Target, a STAS domain-containing protein from Novimethylophilus (possibly one domain of it): MALIEQQGQRLVIRGAMTVETVGTLLNESLPLLAADVEIDLGEVDDVDSSAISLMFEWLRLAQDRKVAVTYANLPSTMISLAKLYEVLEIIPQRAGAAH

Starting binder, an antibody Fv: VH: DVQLQESGPSLVKPSQTLSLTCSVTGDSIGSGIWSWIRKFPGNRLEYMGYVLLDGFALYNPSLKSRISITRDTSKNQYYLDLNSVTTEDTATYYCANDVGYYWGQGTLVTVSA VL: DIVLTQSPATLSVTPGNSVSLSCRASQSVSGLLHWYQQKSHESPRLLIKYASTLESGIPSRFSGSGSGTDFTLSINSVETEDFGMYFCQQSLSLIPTFGGGTKLEIK

The predicted pose of the binder on its target:
């Protein structure tokens, strides 16, 4: 189960970001990527490689819509996946976040 | 009104490096994801790779030892270098913004002795 | 790699009739499946993103459906300008892959 909730300029993702949920998360996010946003991943509790793919898809949508997307509070498992794919340094994160 | 235009040689000899330029107008390449895609004779499409934030690039594993995608934000251009080409690299090469809304017109590159 | 298999390879149709084109993925792509049209001597044109979202400027006779591994592009009442190649593409992988294409031709 996965949820996406808008809290002002933040989108909070809760639950799973996996092959089973990223399609639903993507579809629900489409109307929410209308302005610059921070996507908060601190309450994501289950990830697989499709999570990284969804993050890149949101960057593609942001490019098309000319809005900025940044990520915050990546779970440790997501950081590990991003390192495995050698993409951690290119994920736009909140200023001052550790890499 | 974003436009992409490929340029470079139409004929390359085996073992040489294929080098192409994509010139972009109507948007800055300093942000976003910018791709190279090729179409082989017989209509097979292959996603070659892309360059994104801070100039990092991601490559199709089948090409990783031979491919380089770079950019020059001051010229608003990005580039494909494909090393050690063979006749199997003969294809039409496209640059595209990665969401697929804007493609260049494509450039046919023939690899032949 | 996620392999996309399109069928049929060639589809002959009389204008005015409706058709469906199939794209099957070797594993779930979670709805990150897109459809492109490419006419002769043109660049590919995005028709549908995310399995079913019709792109701006694409005629409403085009529609997409499916989830998981099985996806369909439908063209209701084919027009003469619709003939050409159709490709599916998945973006669940960090490096996307394309299907082998379906050629839509006049019967």
């Amino acid at each position: 189960m996965a949820l996406i909730e808008q809290q002002g300029q933040r989108l909070v993702i809760r639950g799973a970001m996996t092959v089973e949920t990223v399609g639903t998360l993507l579809n629900e996010s489409l109307p929410l990527l209308a302005a610059d946003v921070e996507i908060d991943l601190g309450e994501v509790d289950d990830v697989d490689s499709s999570a990284i793919s969804l993050m890149f898809e949101w960057l593609r949508l942001a490019q098309d819509r000319k809005v900025a997307v940044t990520y915050a509070n990546l779970p440790s498992t997501m950081i590990s996946l991003a390192k495995l794919y050698e993409v951690l340094e290119i994920i736009p994160q909140r200023a001052g976040a550790a890499h | 009104d974003v436009q992409l235009q490929e340029s470079g040689p139409s004929l390359v000899k085996p073992s040489q490096t294929l080098s192409l330029t994509c010139s972009v107008t109507g948007d800055s390449i300093g942000s976003g994801i910018w791709s190279w895609i090729r179409k082989f004779p017989g209509n097979r499409l292959e996603y070659m790779g892309y360059v994104l934030l801070d100039g990092f690039a991601l490559y199709n594993p089948s090409l990783k030892s031979r491919i380089s995608i770079t950019r020059d934000t001051s010229k608003n251009q990005y580039y494909l270098d494909l090393n050690s080409v063979t006749t199997e690299d003969t294809a039409t090469y496209y640059c595209a913004n990665d969401v697929g809304y804007y493609w260049g017109q494509g450039t046919l590159v023939t690899v032949s002795a | 790699d996620i392999v996309l298999t399109q069928s049929p390879a060639t589809l002959s149709v009389t204008p005015g009739n409706s058709v469906s084109l199939s794209c099957r993925a070797s594993q779930s792509v979670s709805g990150l499946l897109h459809w492109y049209q490419q006419k002769s001597h043109e660049s590919p044109r995005l028709l549908i993103k995310y399995a079913s979202t019709l792109e701006s400027g694409i005629p409403s006779r085009f529609s997409g459906s499916g989830s998981g591994t099985d996806f369909t592009l439908s063209i209701n009442s084919v027009e003469t300008e619709d003939f050409g190649m159709y490709f599916c593409q998945q973006s669940l992988s960090l490096i996307p892959t394309f299907g082998g294409g379906t050629k839509l031709e006049i019967k």

The site was largely helical. It combined hydrophobic target residues, including Leu26, Phe56 and Ile90, with a polar stretch containing Glu57, Arg60, Gln63 and Asp64. Binder residues are marked heavy or light, and numbering is sequential along each chain. All structures and outcomes were computed, with each candidate judged on its predicted interface and none measured in an assay.

Light Ser93Asn, in CDR-L3, left predicted binding about the same. Both side chains only grazed target Ser53, so the amide added no evident interaction. Elsewhere, heavy Asp98 stopped packing against target Arg60. The edit was not kept.

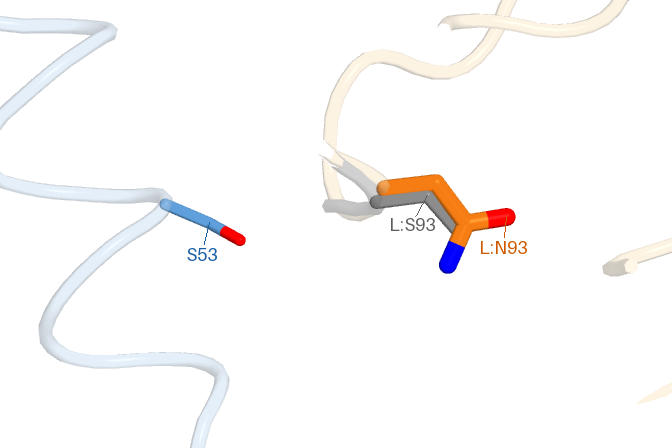
Light Ser93Asn beside target Ser53, with the old side chain in gray, the new one in orange and target residues in blue. Only one of the repeated predictions is pictured each time, with dashes for its possible hydrogen bonds; only those that persist from model to model count as bonds in the text.

Light Ser93Asp was about as likely to bind as the starting design, by the model. Aspartate also merely brushed target Ser53, suggesting that this peripheral position tolerated small polar residues, neutral or acidic. The starting design remained the running best.

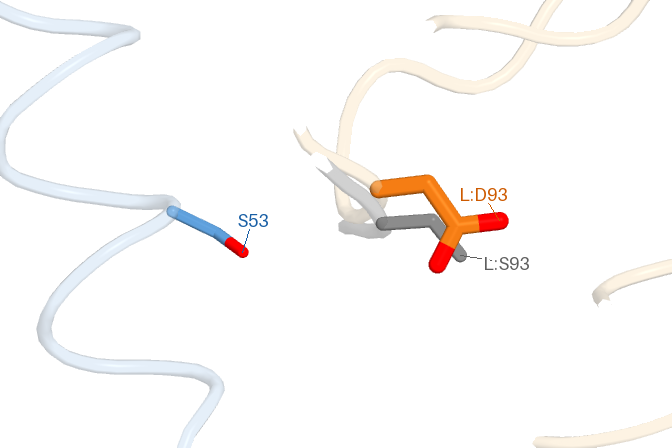
Light Ser93Asp beside target Ser53.

Heavy Ser31Arg with light Leu92Met gave a predicted gain. In CDR-H1, serine had grazed target Gln63, whereas arginine found no steady partner. In CDR-L3, methionine preserved leucine's packing against target Ser50 and its backbone hydrogen bond to target Ser53, while light Leu94 lost its packing against target Tyr85. These contacts did not explain the gain, and neither edit was tested alone. Both were carried forward.

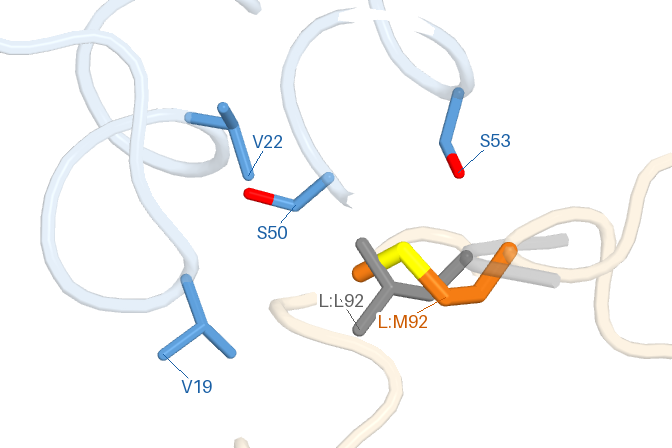
Light Leu92Met among target Val19, Val22, Ser50 and Ser53.

The candidate carrying light Gly31Asn was expected to be a stronger binder and became the running best. Glycine at this CDR-L1 position had made no steady contact. Asparagine lay against target Gly23 and hydrogen-bonded to its backbone and to target Asn27. Light Leu94 also regained target Tyr85. A short amide suits such a polar helix surface, and the additions apparently outweighed the loss of light Ser30's hydrogen bond to the target Val19 backbone and light Leu32's packing against target Leu26.

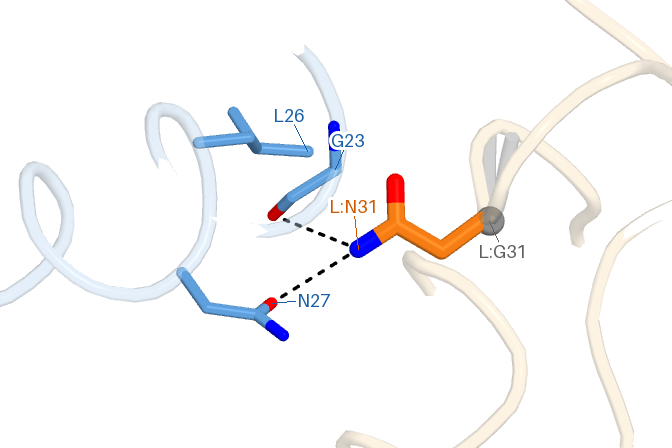
Light Gly31Asn with target Gly23, Leu26 and Asn27.

Heavy Val99Phe, in CDR-H3, produced a large predicted loss and was discarded. Valine had rested against target Arg60, but the Fv now adopted a different pose, with phenylalanine against target Ile90. The ring was probably too large for the space that valine had occupied.

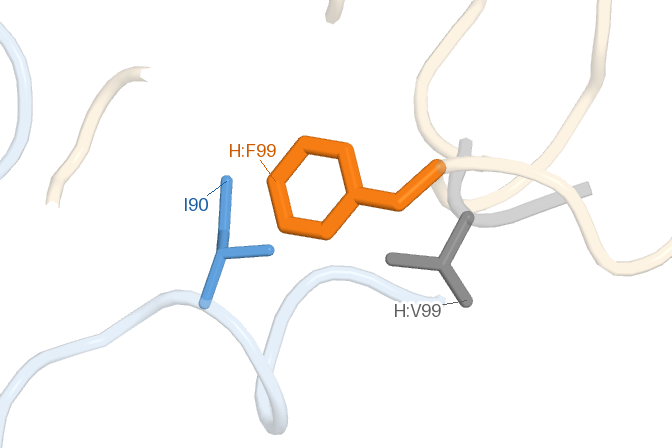
Heavy Val99Phe with target Ile90, the old binder superimposed on the new pose.

Heavy Gly32Ala with heavy Trp34Phe made the Fv less likely to bind, by the model. Alanine packed against target Gln63, which glycine had only brushed, and both aromatic residues barely reached it. Heavy Leu52 gained contact with target Phe56, but light Asn31 lost its packing and hydrogen bond at target Gly23. Altering CDR-H1 may have shifted the Fv at the light chain's expense, although the responsible edit was not isolated. Neither was kept.

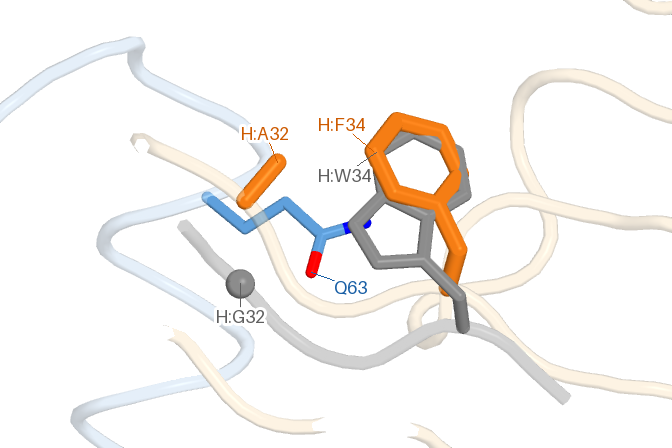
Heavy Gly32Ala and heavy Trp34Phe near target Gln63.

Heavy Phe56Lys, in CDR-H2, made no appreciable predicted difference. Phenylalanine had lain against target Glu89 and Ile90; lysine formed a salt bridge with the former and still packed against the latter. Heavy Leu52 also gained contact with target Phe56. The charge pair may simply have offset the lost aromatic packing, and the running best was unchanged.

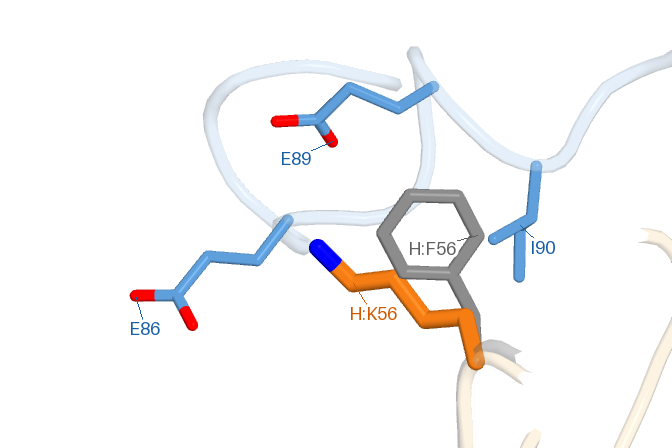
Heavy Phe56Lys with target Glu86, Glu89 and Ile90.

Combining heavy Gly26Ser with light Tyr50Arg gave a candidate expected to be a much weaker binder. It could not be placed reliably on the target, so only the old contacts were informative. Heavy Gly26 had scarcely touched target Lys66, whereas light Tyr50, in CDR-L2, had packed among target Leu26, Leu30, Glu57 and Leu61 and hydrogen-bonded to that glutamate. Replacing a ring among leucines with a charged group was the likelier cause, though unproven. Both edits were dropped.

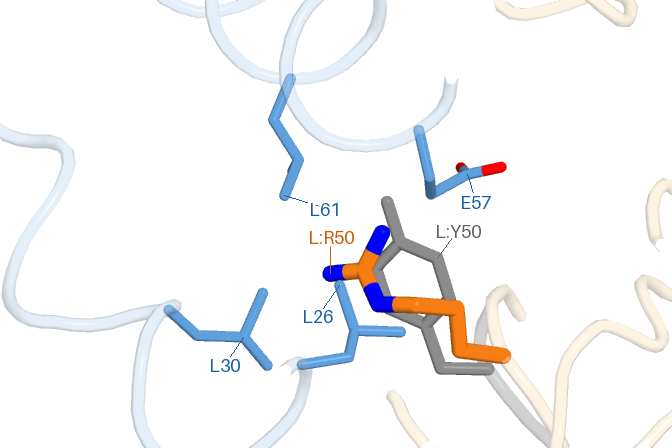
Light Tyr50Arg superimposed on the earlier pose, with target Leu26, Leu30, Glu57 and Leu61.

With heavy Phe56Arg, predicted binding stayed level with the running best. Arginine retained the packing against target Glu89 and Ile90 and added a salt bridge to the glutamate. As with lysine, the pairing brought no net benefit, perhaps because the charged groups had to shed water to meet. The edit was not adopted.

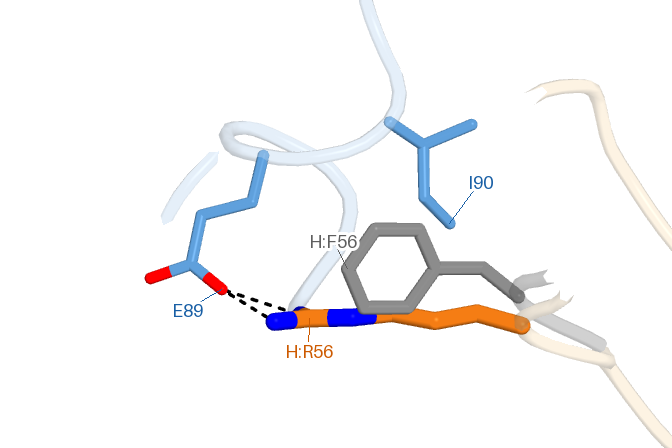
Heavy Phe56Arg with target Glu89 and Ile90.

Heavy Asp98Glu with light Ser28Leu resulted in a predicted loss. In CDR-H3, aspartate had both packed against target Arg60 and formed a salt bridge with it; glutamate, longer by a methylene, kept only the packing. In CDR-L1, leucine settled against target Val19, which serine had only grazed. The missing salt bridge was the more plausible cause, implying that reach mattered as well as charge. The pair was set aside.

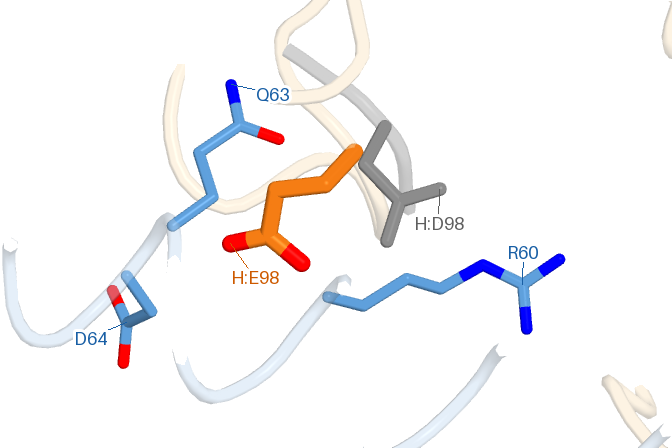
Heavy Asp98Glu with target Arg60, Gln63 and Asp64.

Light Ser30Tyr was far less likely to bind, by the model, and was not retained. Serine had hydrogen-bonded to the backbone of target Gly23, and with tyrosine no dependable pose emerged. The close approach of CDR-L1 to the target backbone probably left too little room for a ring.

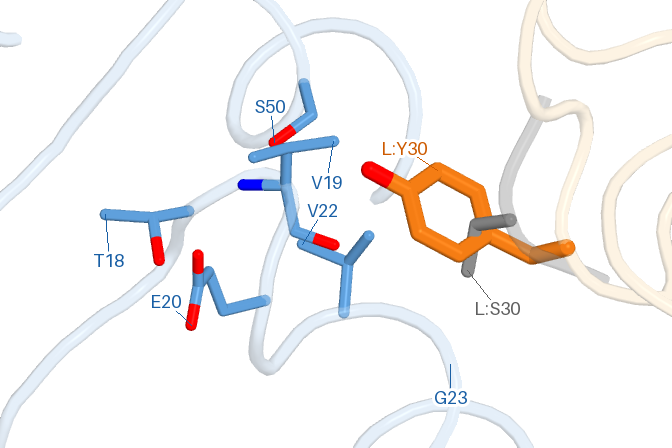
Light Ser30Tyr with target Thr18, Val19, Glu20, Val22, Gly23 and Ser50.

Heavy Leu53Trp, in CDR-H2, led to a large predicted loss. Leucine had packed against target Pro92, but the tryptophan candidate could not be positioned with confidence. Both residues are hydrophobic, so the size or shape of the indole was the probable difficulty. Leucine was kept.

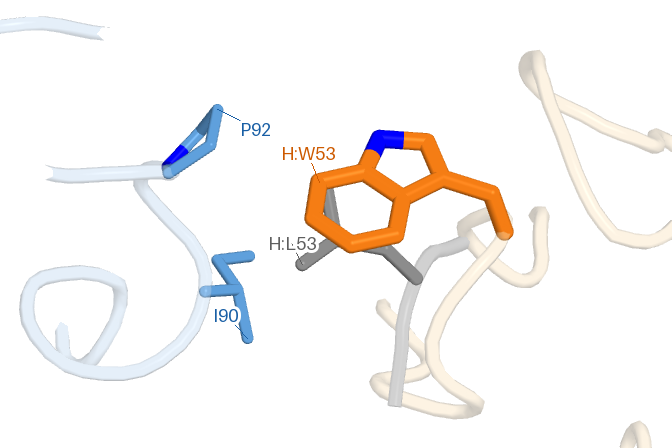
Heavy Leu53Trp superimposed on the earlier pose, with target Ile90 and Pro92.

The candidate with heavy Ile33Leu and heavy Asp98Gln was expected to bind much more weakly and was rejected. Heavy Ile33 had made a backbone hydrogen bond to target Gln63, and heavy Asp98 had paired with target Arg60. The new pose was too uncertain to interpret. Neutral glutamine cannot form that salt bridge, but the altered branching of leucine may also have contributed.

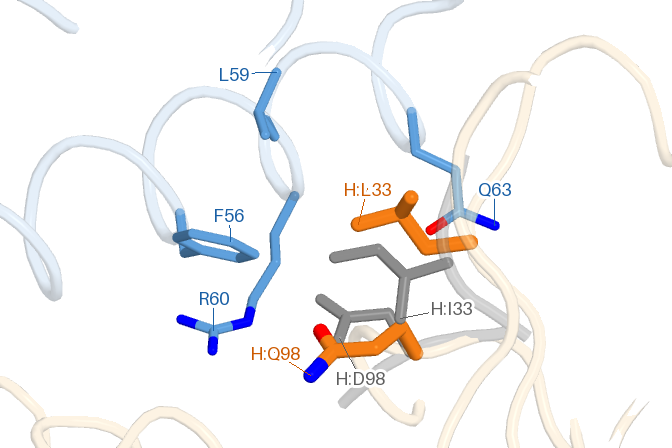
Heavy Ile33Leu and heavy Asp98Gln with target Phe56, Leu59, Arg60 and Gln63.

Light Asn31Val with light Tyr50Leu brought a predicted loss. Valine only skimmed target Gly23 and Leu26, lacking asparagine's hydrogen bonds. Leucine still packed against target Glu57 but lost tyrosine's hydrogen bond to it and the contacts with target Leu26, Leu30 and Leu61. Either aliphatic replacement could have accounted for the result, and neither was carried forward.

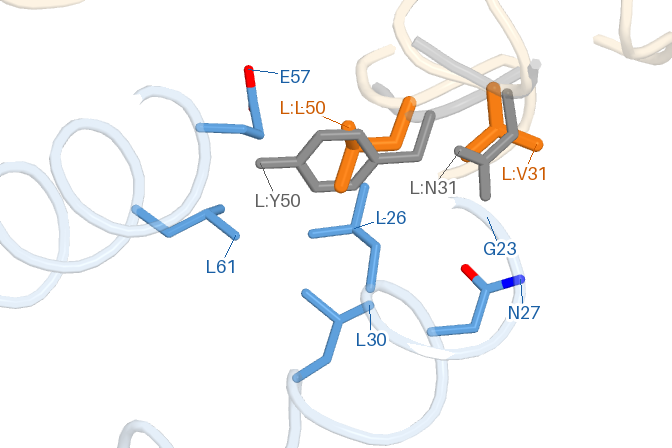
Light Asn31Val and light Tyr50Leu with target Gly23, Leu26, Asn27, Leu30, Glu57 and Leu61.

Heavy Phe56Lys together with heavy Asp98Ala was less likely to bind, by the model. Alanine touched target Arg60 without a salt bridge, and lysine packed against target Ile90, this time without pairing with target Glu89. Elsewhere, heavy Lys64 gained a salt bridge to target Glu86, and heavy Leu52 and Val99 gained packing against target Phe56 and Asp64, respectively. Heavy Leu58 lost target Ile90, and light Asn31 lost its hydrogen bond to target Gly23. Because the lysine edit alone had been about neutral, removal of the aspartate was the likely cause. The running best stood.

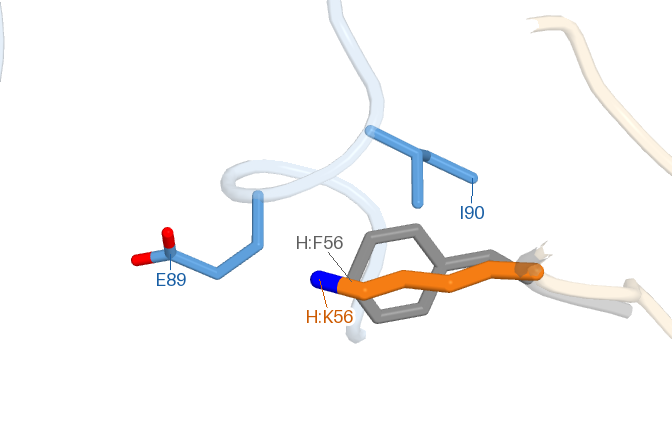
Heavy Phe56Lys with target Glu89 and Ile90.

Heavy Ile33Phe, in CDR-H1, yielded a predicted gain and was kept. The backbone hydrogen bond to target Gln63 persisted, and the ring added packing against target Phe56, Leu59 and Arg60. It appeared to cover a patch of aromatic and aliphatic surface that isoleucine had left unused.

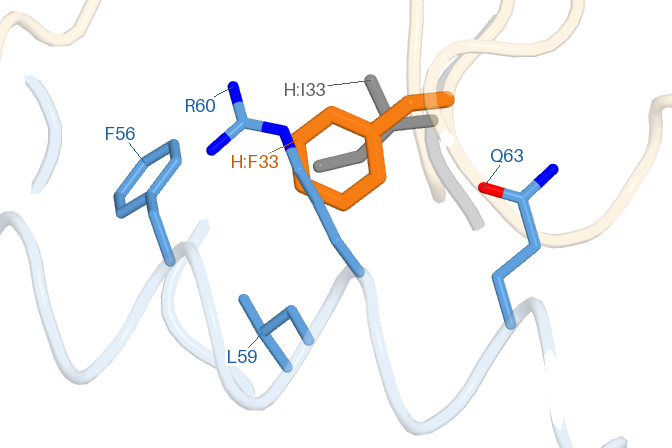
Heavy Ile33Phe with target Phe56, Leu59, Arg60 and Gln63.

The overall best design carried heavy Ser31Arg, heavy Ile33Phe, light Gly31Asn and light Leu92Met. It was expected to be a far stronger binder than the start, and its interface was modelled with moderate confidence.

Final sequence: VH: DVQLQESGPSLVKPSQTLSLTCSVTGDSIGRGFWSWIRKFPGNRLEYMGYVLLDGFALYNPSLKSRISITRDTSKNQYYLDLNSVTTEDTATYYCANDVGYYWGQGTLVTVSA VL: DIVLTQSPATLSVTPGNSVSLSCRASQSVSNLLHWYQQKSHESPRLLIKYASTLESGIPSRFSGSGSGTDFTLSINSVETEDFGMYFCQQSMSLIPTFGGGTKLEIK

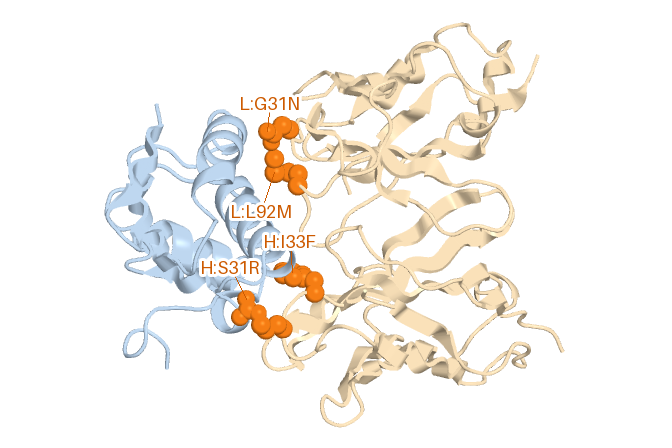
The final complex, with the target in pale blue, the binder in pale orange and side chains that differ from the start as orange spheres.

Taken together, the predictions favored aromatic rings where the target's helices offered hydrophobic surface: heavy Phe33 against target Phe56 and Leu59, and light Tyr50 among the target leucines, hydrogen-bonded to target Glu57. They favored short polar residues near target Gly23 and Asn27, namely light Ser30 and Asn31. Heavy Asp98 appeared to be the preferred partner for target Arg60, although it was only ever replaced alongside another edit. Small polar substitutions at light position 93 and positive charge at heavy position 56 were tolerated without predicted benefit. The changes to avoid, by the model, were bulky aromatics in place of heavy Val99, heavy Leu53 or light Ser30 and, less certainly, edits that removed the heavy Asp98 salt bridge or the light Tyr50 ring.